# A Minibinder Against a CYTH Domain-Containing Protein

A loop proline, followed directly by two phenylalanines, was the most distinctive residue of the site studied on this CYTH domain-containing protein. An 81-residue minibinder faced the site with its β-strands. All structures and binding outcomes described here came from computation, and none was measured.

Target sequence: MSQEIEIEFKNLLTKDEYLKLKNTYTNHKMITQENHYFDTPFFHLKDMGSALRIREKSYGFQLTLKQPVKEGILETHQKLTPSEAKDMLENGGLIAGEVSDLLVKAGIPIQEIIHFGSLKTDRIEVPLGNNLLVLDHSKYLNKEDFEMEFEVKDRIEGESIFKKLLSNYKIPVRKTDNKIKRFYQEKIRQAT

Starting binder sequence: DEEERIKEILERLAEEFRAKGLDPSLRRIDYYDEETGKNYTVLLFAYKRKGKTYLAFRLEDPDGNPYFFDPNTDRLTVRRR

A model of the two together, with the target as the first chain:
Amino acid sequence: MSQEIEIEFKNLLTKDEYLKLKNTYTNHKMITQENHYFDTPFFHLKDMGSALRIREKSYGFQLTLKQPVKEGILETHQKLTPSEAKDMLENGGLIAGEVSDLLVKAGIPIQEIIHFGSLKTDRIEVPLGNNLLVLDHSKYLNKEDFEMEFEVKDRIEGESIFKKLLSNYKIPVRKTDNKIKRFYQEKIRQAT
Amino acid sequence: DEEERIKEILERLAEEFRAKGLDPSLRRIDYYDEETGKNYTVLLFAYKRKGKTYLAFRLEDPDGNPYFFDPNTDRLTVRRR
Repeated sequence: MSQEIEIEFKNLLTKDEYLKLKNTYTNHKMITQENHYFDTPFFHLKDMGSALRIREKSYGFQLTLKQPVKEGILETHQKLTPSEAKDMLENGGLIAGEVSDLLVKAGIPIQEIIHFGSLKTDRIEVPLGNNLLVLDHSKYLNKEDFEMEFEVKDRIEGESIFKKLLSNYKIPVRKTDNKIKRFYQEKIRQAT
Repeated sequence: DEEERIKEILERLAEEFRAKGLDPSLRRIDYYDEETGKNYTVLLFAYKRKGKTYLAFRLEDPDGNPYFFDPNTDRLTVRRR
């Protein structure tokens, strides 16, 4: 199991902006992944600014807990077997391990955790110095969106570079919610 | 009081939707209550766990105060903002 602190900036893109960036960085592999999102029916994780997901790729499943901290987002990763992932998706609850221990310590009723939705993303990762540019094309709930993320080591320097990148491609700053929040907002918008 | 009225509203909704036998879903109900004179937003989650379907309710009053109702324990709770 591993933990890391992630500092990132994000901006939604139009399709044309996404294609311009994608066509600039053509020598980078596109990887398809599926994010399966989990919370309690009473939104305990959402209400504390946290997120829980299983990321599915062709070669495996990874459970990730994201928690807000002073320096950024603390990510705790736990590898899952296919049967562990299937159990969480079909039956709810949370597989034992460091993620479970952290949520119990935070007072979260882990037995109430359920799968509430999934989002597919085609992702291109572009190393830029010590930082990472990420281009995402996501599909969920009969909707798609396009997003750039910029993962950095230093918040002040990283923000400066990110703003210059946006300016260079004539991309306006757009306040952008994370993927799980966008998924949730769309699910509520479509509910009647 | 208002909490008691909110619980009555959610108990009635739980009975109505349990009788319908819902598939896993999220629904939104905009509810005006003549007794309290307030508009409420109710989120209903129907979810599956170990082969059984459960209901969970979140109600927000006009001030944004969230109420949570678990029909299985008949328990209403309020979480502070």

Each round mutated the best binder so far, termed the reference, and was judged against it.

## Strands 2 and 3 around target P41

Round 1 introduced Y47M on binder strand 2, where the tyrosine had rested against target P41 and I114. In the prediction, the mutant looked like a step backward. It could not be placed reliably on the target, perhaps because a flexible methionine was a poor substitute for a broad, rigid ring.

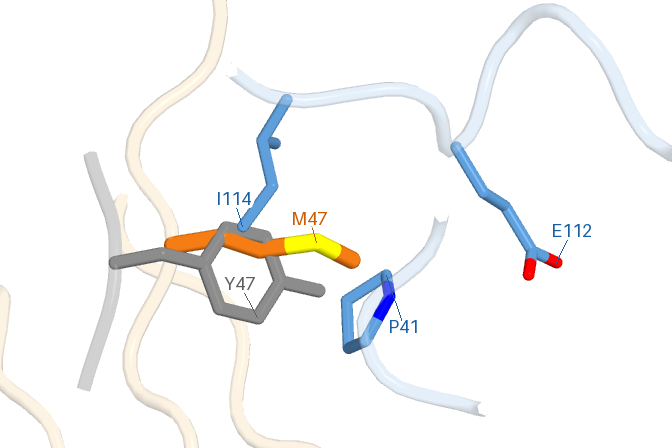
Y47M beside target P41, E112 and I114, with the old side chain in gray, the new one in orange and target residues in blue. The close-ups each come from a single predicted structure, whose polar contacts are dashed; the description keeps to bonds found in a majority of the models.

Round 2 replaced the same tyrosine, the partner of target P41 and I114, through Y47V. In short, the model indicated worse binding. Again no dependable complex emerged. Since valine and methionine are both hydrophobic, this position seemed to need the reach or shape of tyrosine as well.

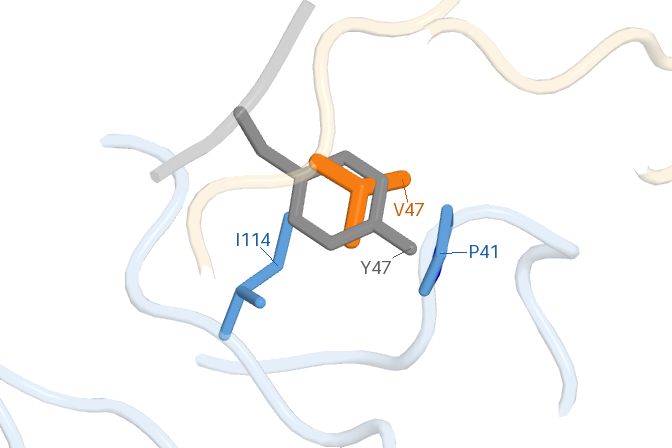
Y47V with target P41 and I114.

Round 3 tested A56Q on strand 3, whose alanine lay against target P41 and F42. The mutation left the predicted hold looser than that of the reference. The binding geometry was uncertain, but a long polar side chain plausibly fitted badly where a methyl group had met nonpolar rings.

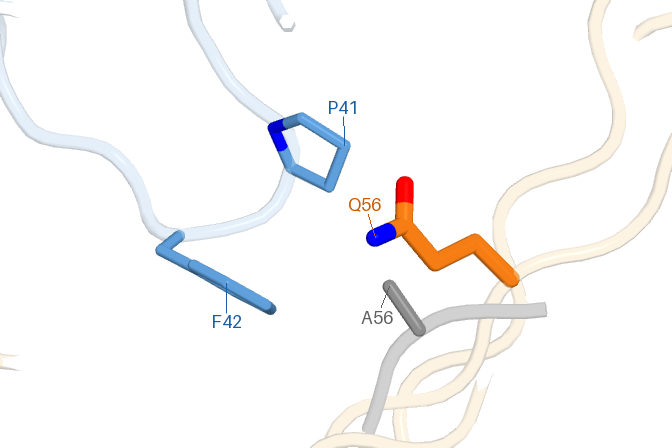
A56Q with target P41 and F42.

Round 4 combined E34P, in a loop without persistent target contact, with F45N, at a strand 2 phenylalanine that touched target P41. The pair yielded a binder predicted to grip more firmly, and both mutations were carried forward. Binder N45 hydrogen-bonded to the backbone of target P41 and met target F43, which binder L26 now also reached. Binder R79 lost its hydrogen bond to the target F42 backbone and its contact with target H44. An amide satisfying the loop backbone offered a reasonable explanation, although its effect was not separated from that of the new proline.

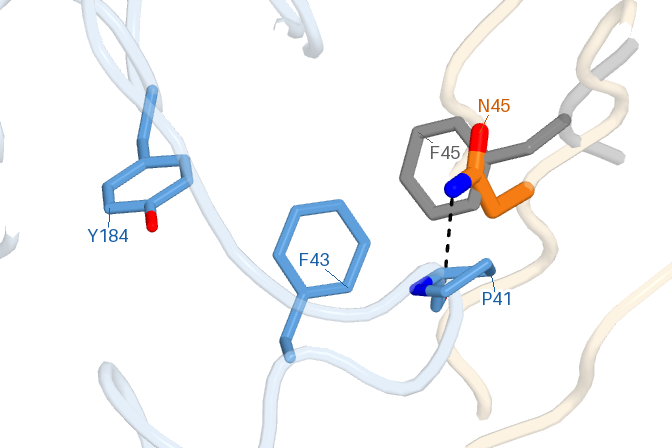
F45N with target P41, F43 and Y184.

Round 5 paired R27L with Y47M. In the reference, binder R27 on strand 1 hydrogen-bonded to the backbone of target A191, while the tyrosine still covered target P41 and I114. The binder bearing both was predicted to adhere far worse. No trustworthy placement was found. Y47M had already been unfavorable alone, and a leucine side chain, unable to donate a hydrogen bond, may have added to the loss.

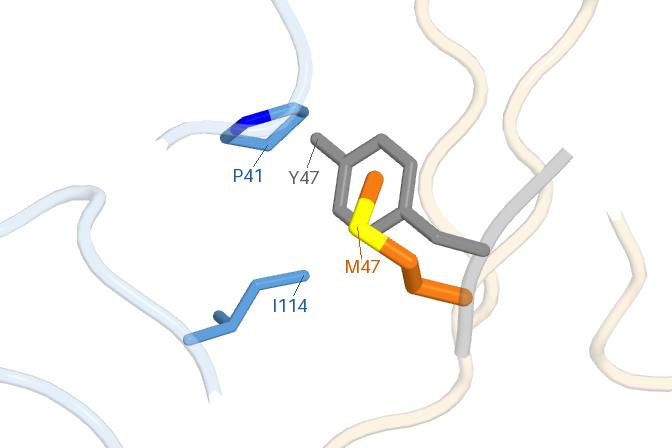
Y47M with target P41 and I114.

Round 6 made A56Y at the alanine adjoining target P41 and F42. As modelled, this looked like a large step backward. The complex was poorly defined, and the likeliest inference was that the space had no room for another ring, however compatible its chemistry.

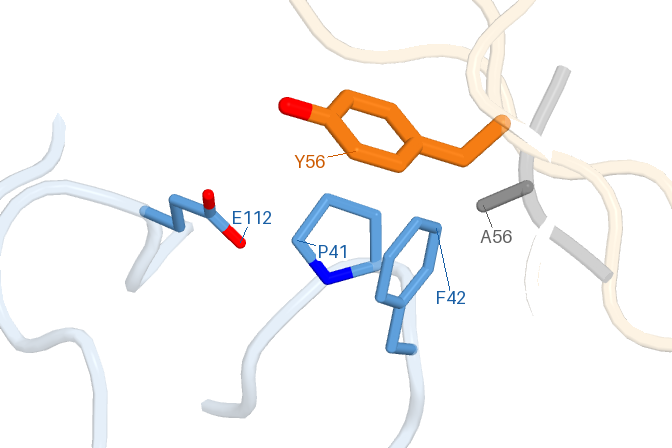
A56Y with target P41, F42 and E112.

Round 7 introduced N45Y, replacing the asparagine that bonded to the target P41 backbone and touched target F43. The computed verdict was likely worse binding. The tyrosine lay against target P41 and I114 without the hydrogen bond. Binder L26 also parted from target F43, and binder R58 lost its salt bridge to target D47. Together with round 4, this suggested that a small hydrogen-bonding residue suited the position better than an aromatic one.

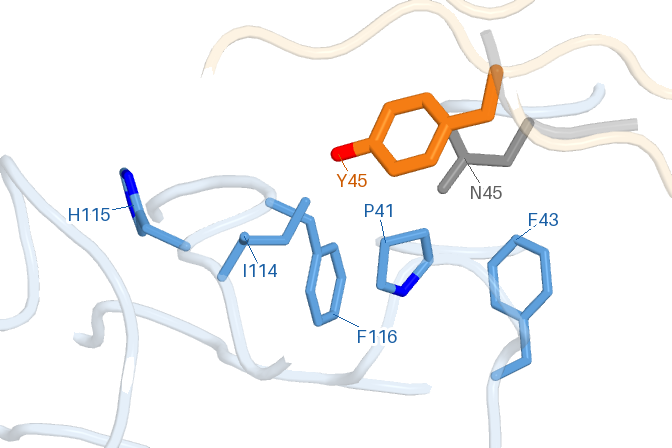
N45Y with target P41, F43, I114, H115 and F116.

## The strands around target F42 and F43

Round 8 joined L26I to A56E. The leucine, on strand 1, contacted target F43, K187 and I188, and the alanine contacted target P41 and F42. These mutations left the modelled hold far looser. No credible arrangement was obtained. Burying a carboxylate against nonpolar rings was probably costly, though the β-branched isoleucine could also have contributed.

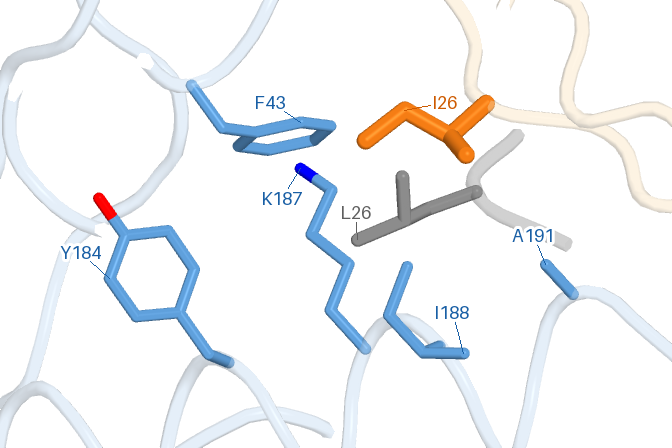
L26I with target F43, Y184, K187, I188 and A191.

Round 9 tested F68M on strand 4, where the phenylalanine then touched target F42, H44 and D47. It yielded a binder expected to grip more firmly, which became the reference. The methionine stayed against target F42 and H44, and binder R58 gained a hydrogen bond to the target F42 backbone, while binder N45 lost contact with target F43. The slimmer, more flexible side chain may have preserved nonpolar packing while letting the arginine approach the loop.

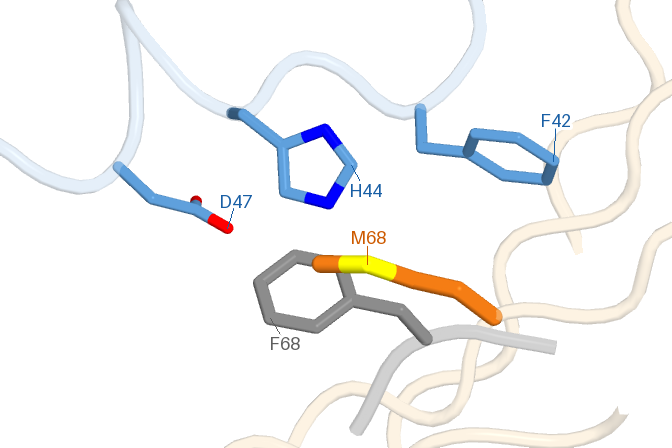
F68M with target F42, H44 and D47.

Round 10 combined R49Y with the reversion M68F. The arginine, on strand 2, hydrogen-bonded to the backbone of target Q111, and the methionine met target F42 and H44. The resulting binder was computed to adhere less well than the reference. Binder Y49 kept a bond to that backbone and added contact with target I114, while binder F68 retained the methionine's partners. These contacts did not explain the decline, though round 9 made the reversion a plausible contributor.

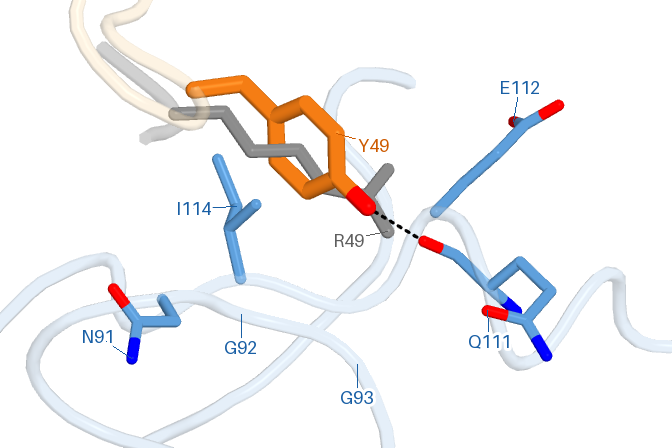
R49Y with target N91, G92, G93, Q111, E112 and I114.

Round 11 made L26Q and Y31L on strand 1. The leucine was nestled among target F43, K187, I188 and A191, whereas the tyrosine had no lasting target contact. The prediction looked like a major setback. The binder's position on the target was unresolved. A polar amide may have disrupted largely nonpolar packing, but an effect of Y31L on the binder's fold could not be excluded.

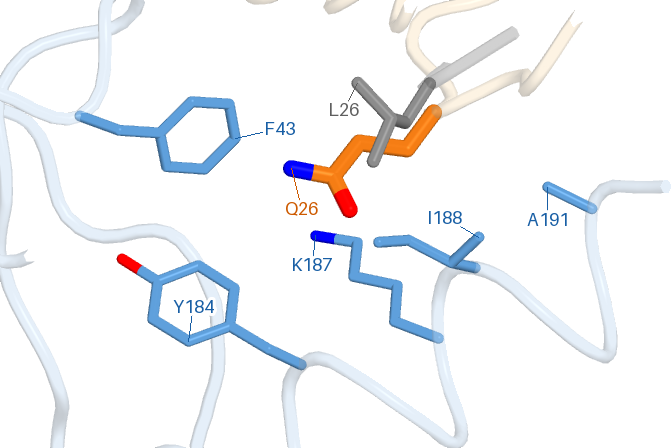
L26Q with target F43, Y184, K187, I188 and A191.

## The margins and center of the binding face

Round 12 introduced F57L and E60D on strand 3. The phenylalanine only grazed target F42, and the glutamate made no consistent contact. In brief, better binding was predicted, and both mutations were retained. The new residues were no more engaged than the old. However, binder R28 gained a backbone-to-backbone hydrogen bond with target A191, and binder D70 no longer sat near the like charge of target E112. The benefit therefore appeared indirect, perhaps through an adjustment of the sheet, and could not be assigned to either mutation.

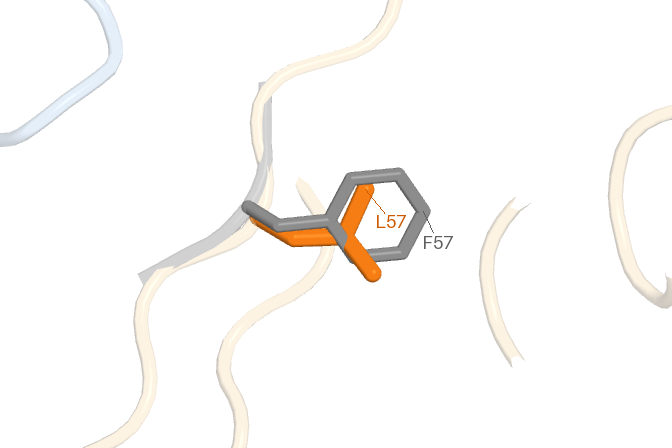
F57L, with no target residue near enough to be drawn.

Round 13 paired L43F, at a strand 2 leucine touching target F43, with D70S, at a strand 4 aspartate that brushed target F42. They left the predicted hold about as it was, and the reference was kept. The new phenylalanine reached target I188 as well as target F43, the serine remained marginal, and binder R58 gained packing against target F42. The added contacts apparently brought little, unless the two mutations offset each other.

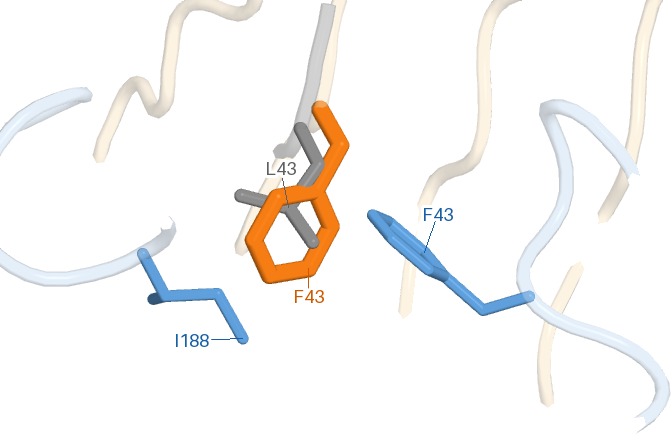
Binder mutation L43F with target F43 and I188.

Round 14 tested L26F with M68F. The leucine met target F43, K187, I188 and A191, and the methionine met target F42 and H44. The combination yielded a binder modelled as gripping less firmly. Both rings kept those partners, but binder A56 lost contact with target P41. Their bulk may have propped the sheet away from the loop, although the reversion alone might have accounted for the result.

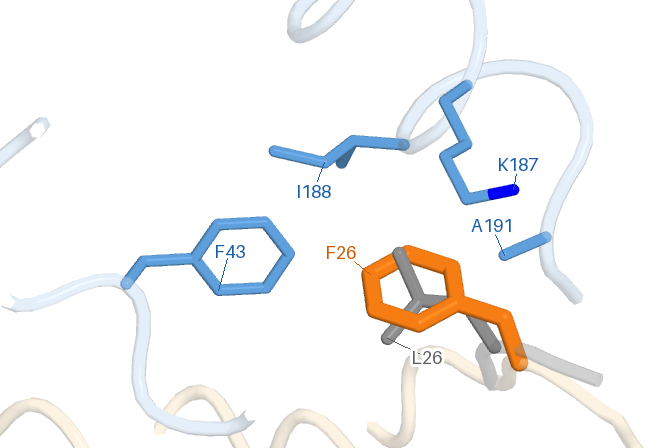
L26F with target F43, K187, I188 and A191.

Round 15 combined A56M, at the alanine against target P41 and F42, with R75Y, at a strand 5 arginine that skimmed target E112. The binder bearing them was predicted to adhere far worse than the reference. The methionine touched target P41 but not target F42, and the tyrosine found no stable partner. Neither mutation was isolated, but crowding at binder position 56 was consistent with every replacement tried there.

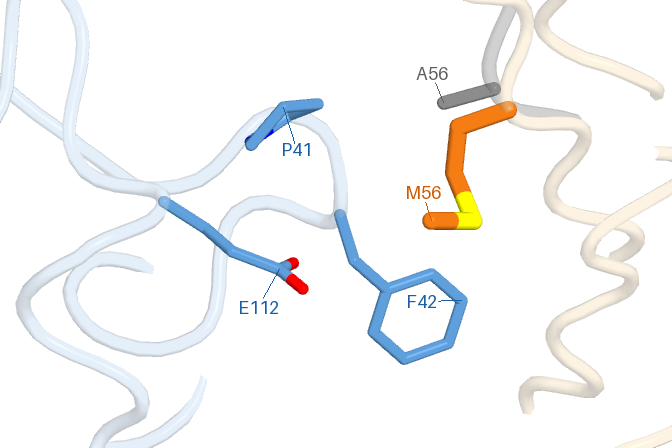
A56M with target P41, F42 and E112.

## The interface as a whole

The best design was the reference established in round 12, carrying E34P, F45N, F57L, E60D and F68M. It was predicted to bind far better than the starting binder, with a confidently modelled interface.

Final binder sequence: DEEERIKEILERLAEEFRAKGLDPSLRRIDYYDPETGKNYTVLLNAYKRKGKTYLALRLDDPDGNPYMFDPNTDRLTVRRR

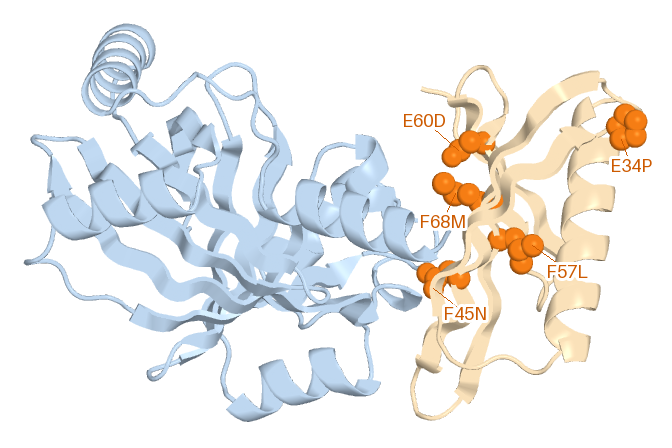
The final complex, with the target in pale blue, the binder in pale orange and side chains that differ from the start as orange spheres.

The predictions favored a binder that fitted closely around target P41, F42 and F43 while hydrogen-bonding to the backbone of that loop. On the binder, this meant a small alanine at 56, a tyrosine at 47 spanning target P41 and I114, an asparagine at 45 for the target P41 backbone, and a flexible methionine at 68 against target F42 and H44. Binder L26 provided nonpolar packing between target F43 and the helix bearing target K187 and I188, while binder position 43 appeared to accept leucine or phenylalanine.

Polar contacts completed the favored interface. Binder R58 engaged target D47 and the target F42 backbone, binder R49 bonded to the target Q111 backbone, and the backbone of binder R28 paired with that of target A191. The predictions disfavored larger residues at binder position 56, methionine or valine at 47, and aromatic rings at 45 or 68. They also favored leaving binder L26 in place, although its replacements were only examined alongside other mutations.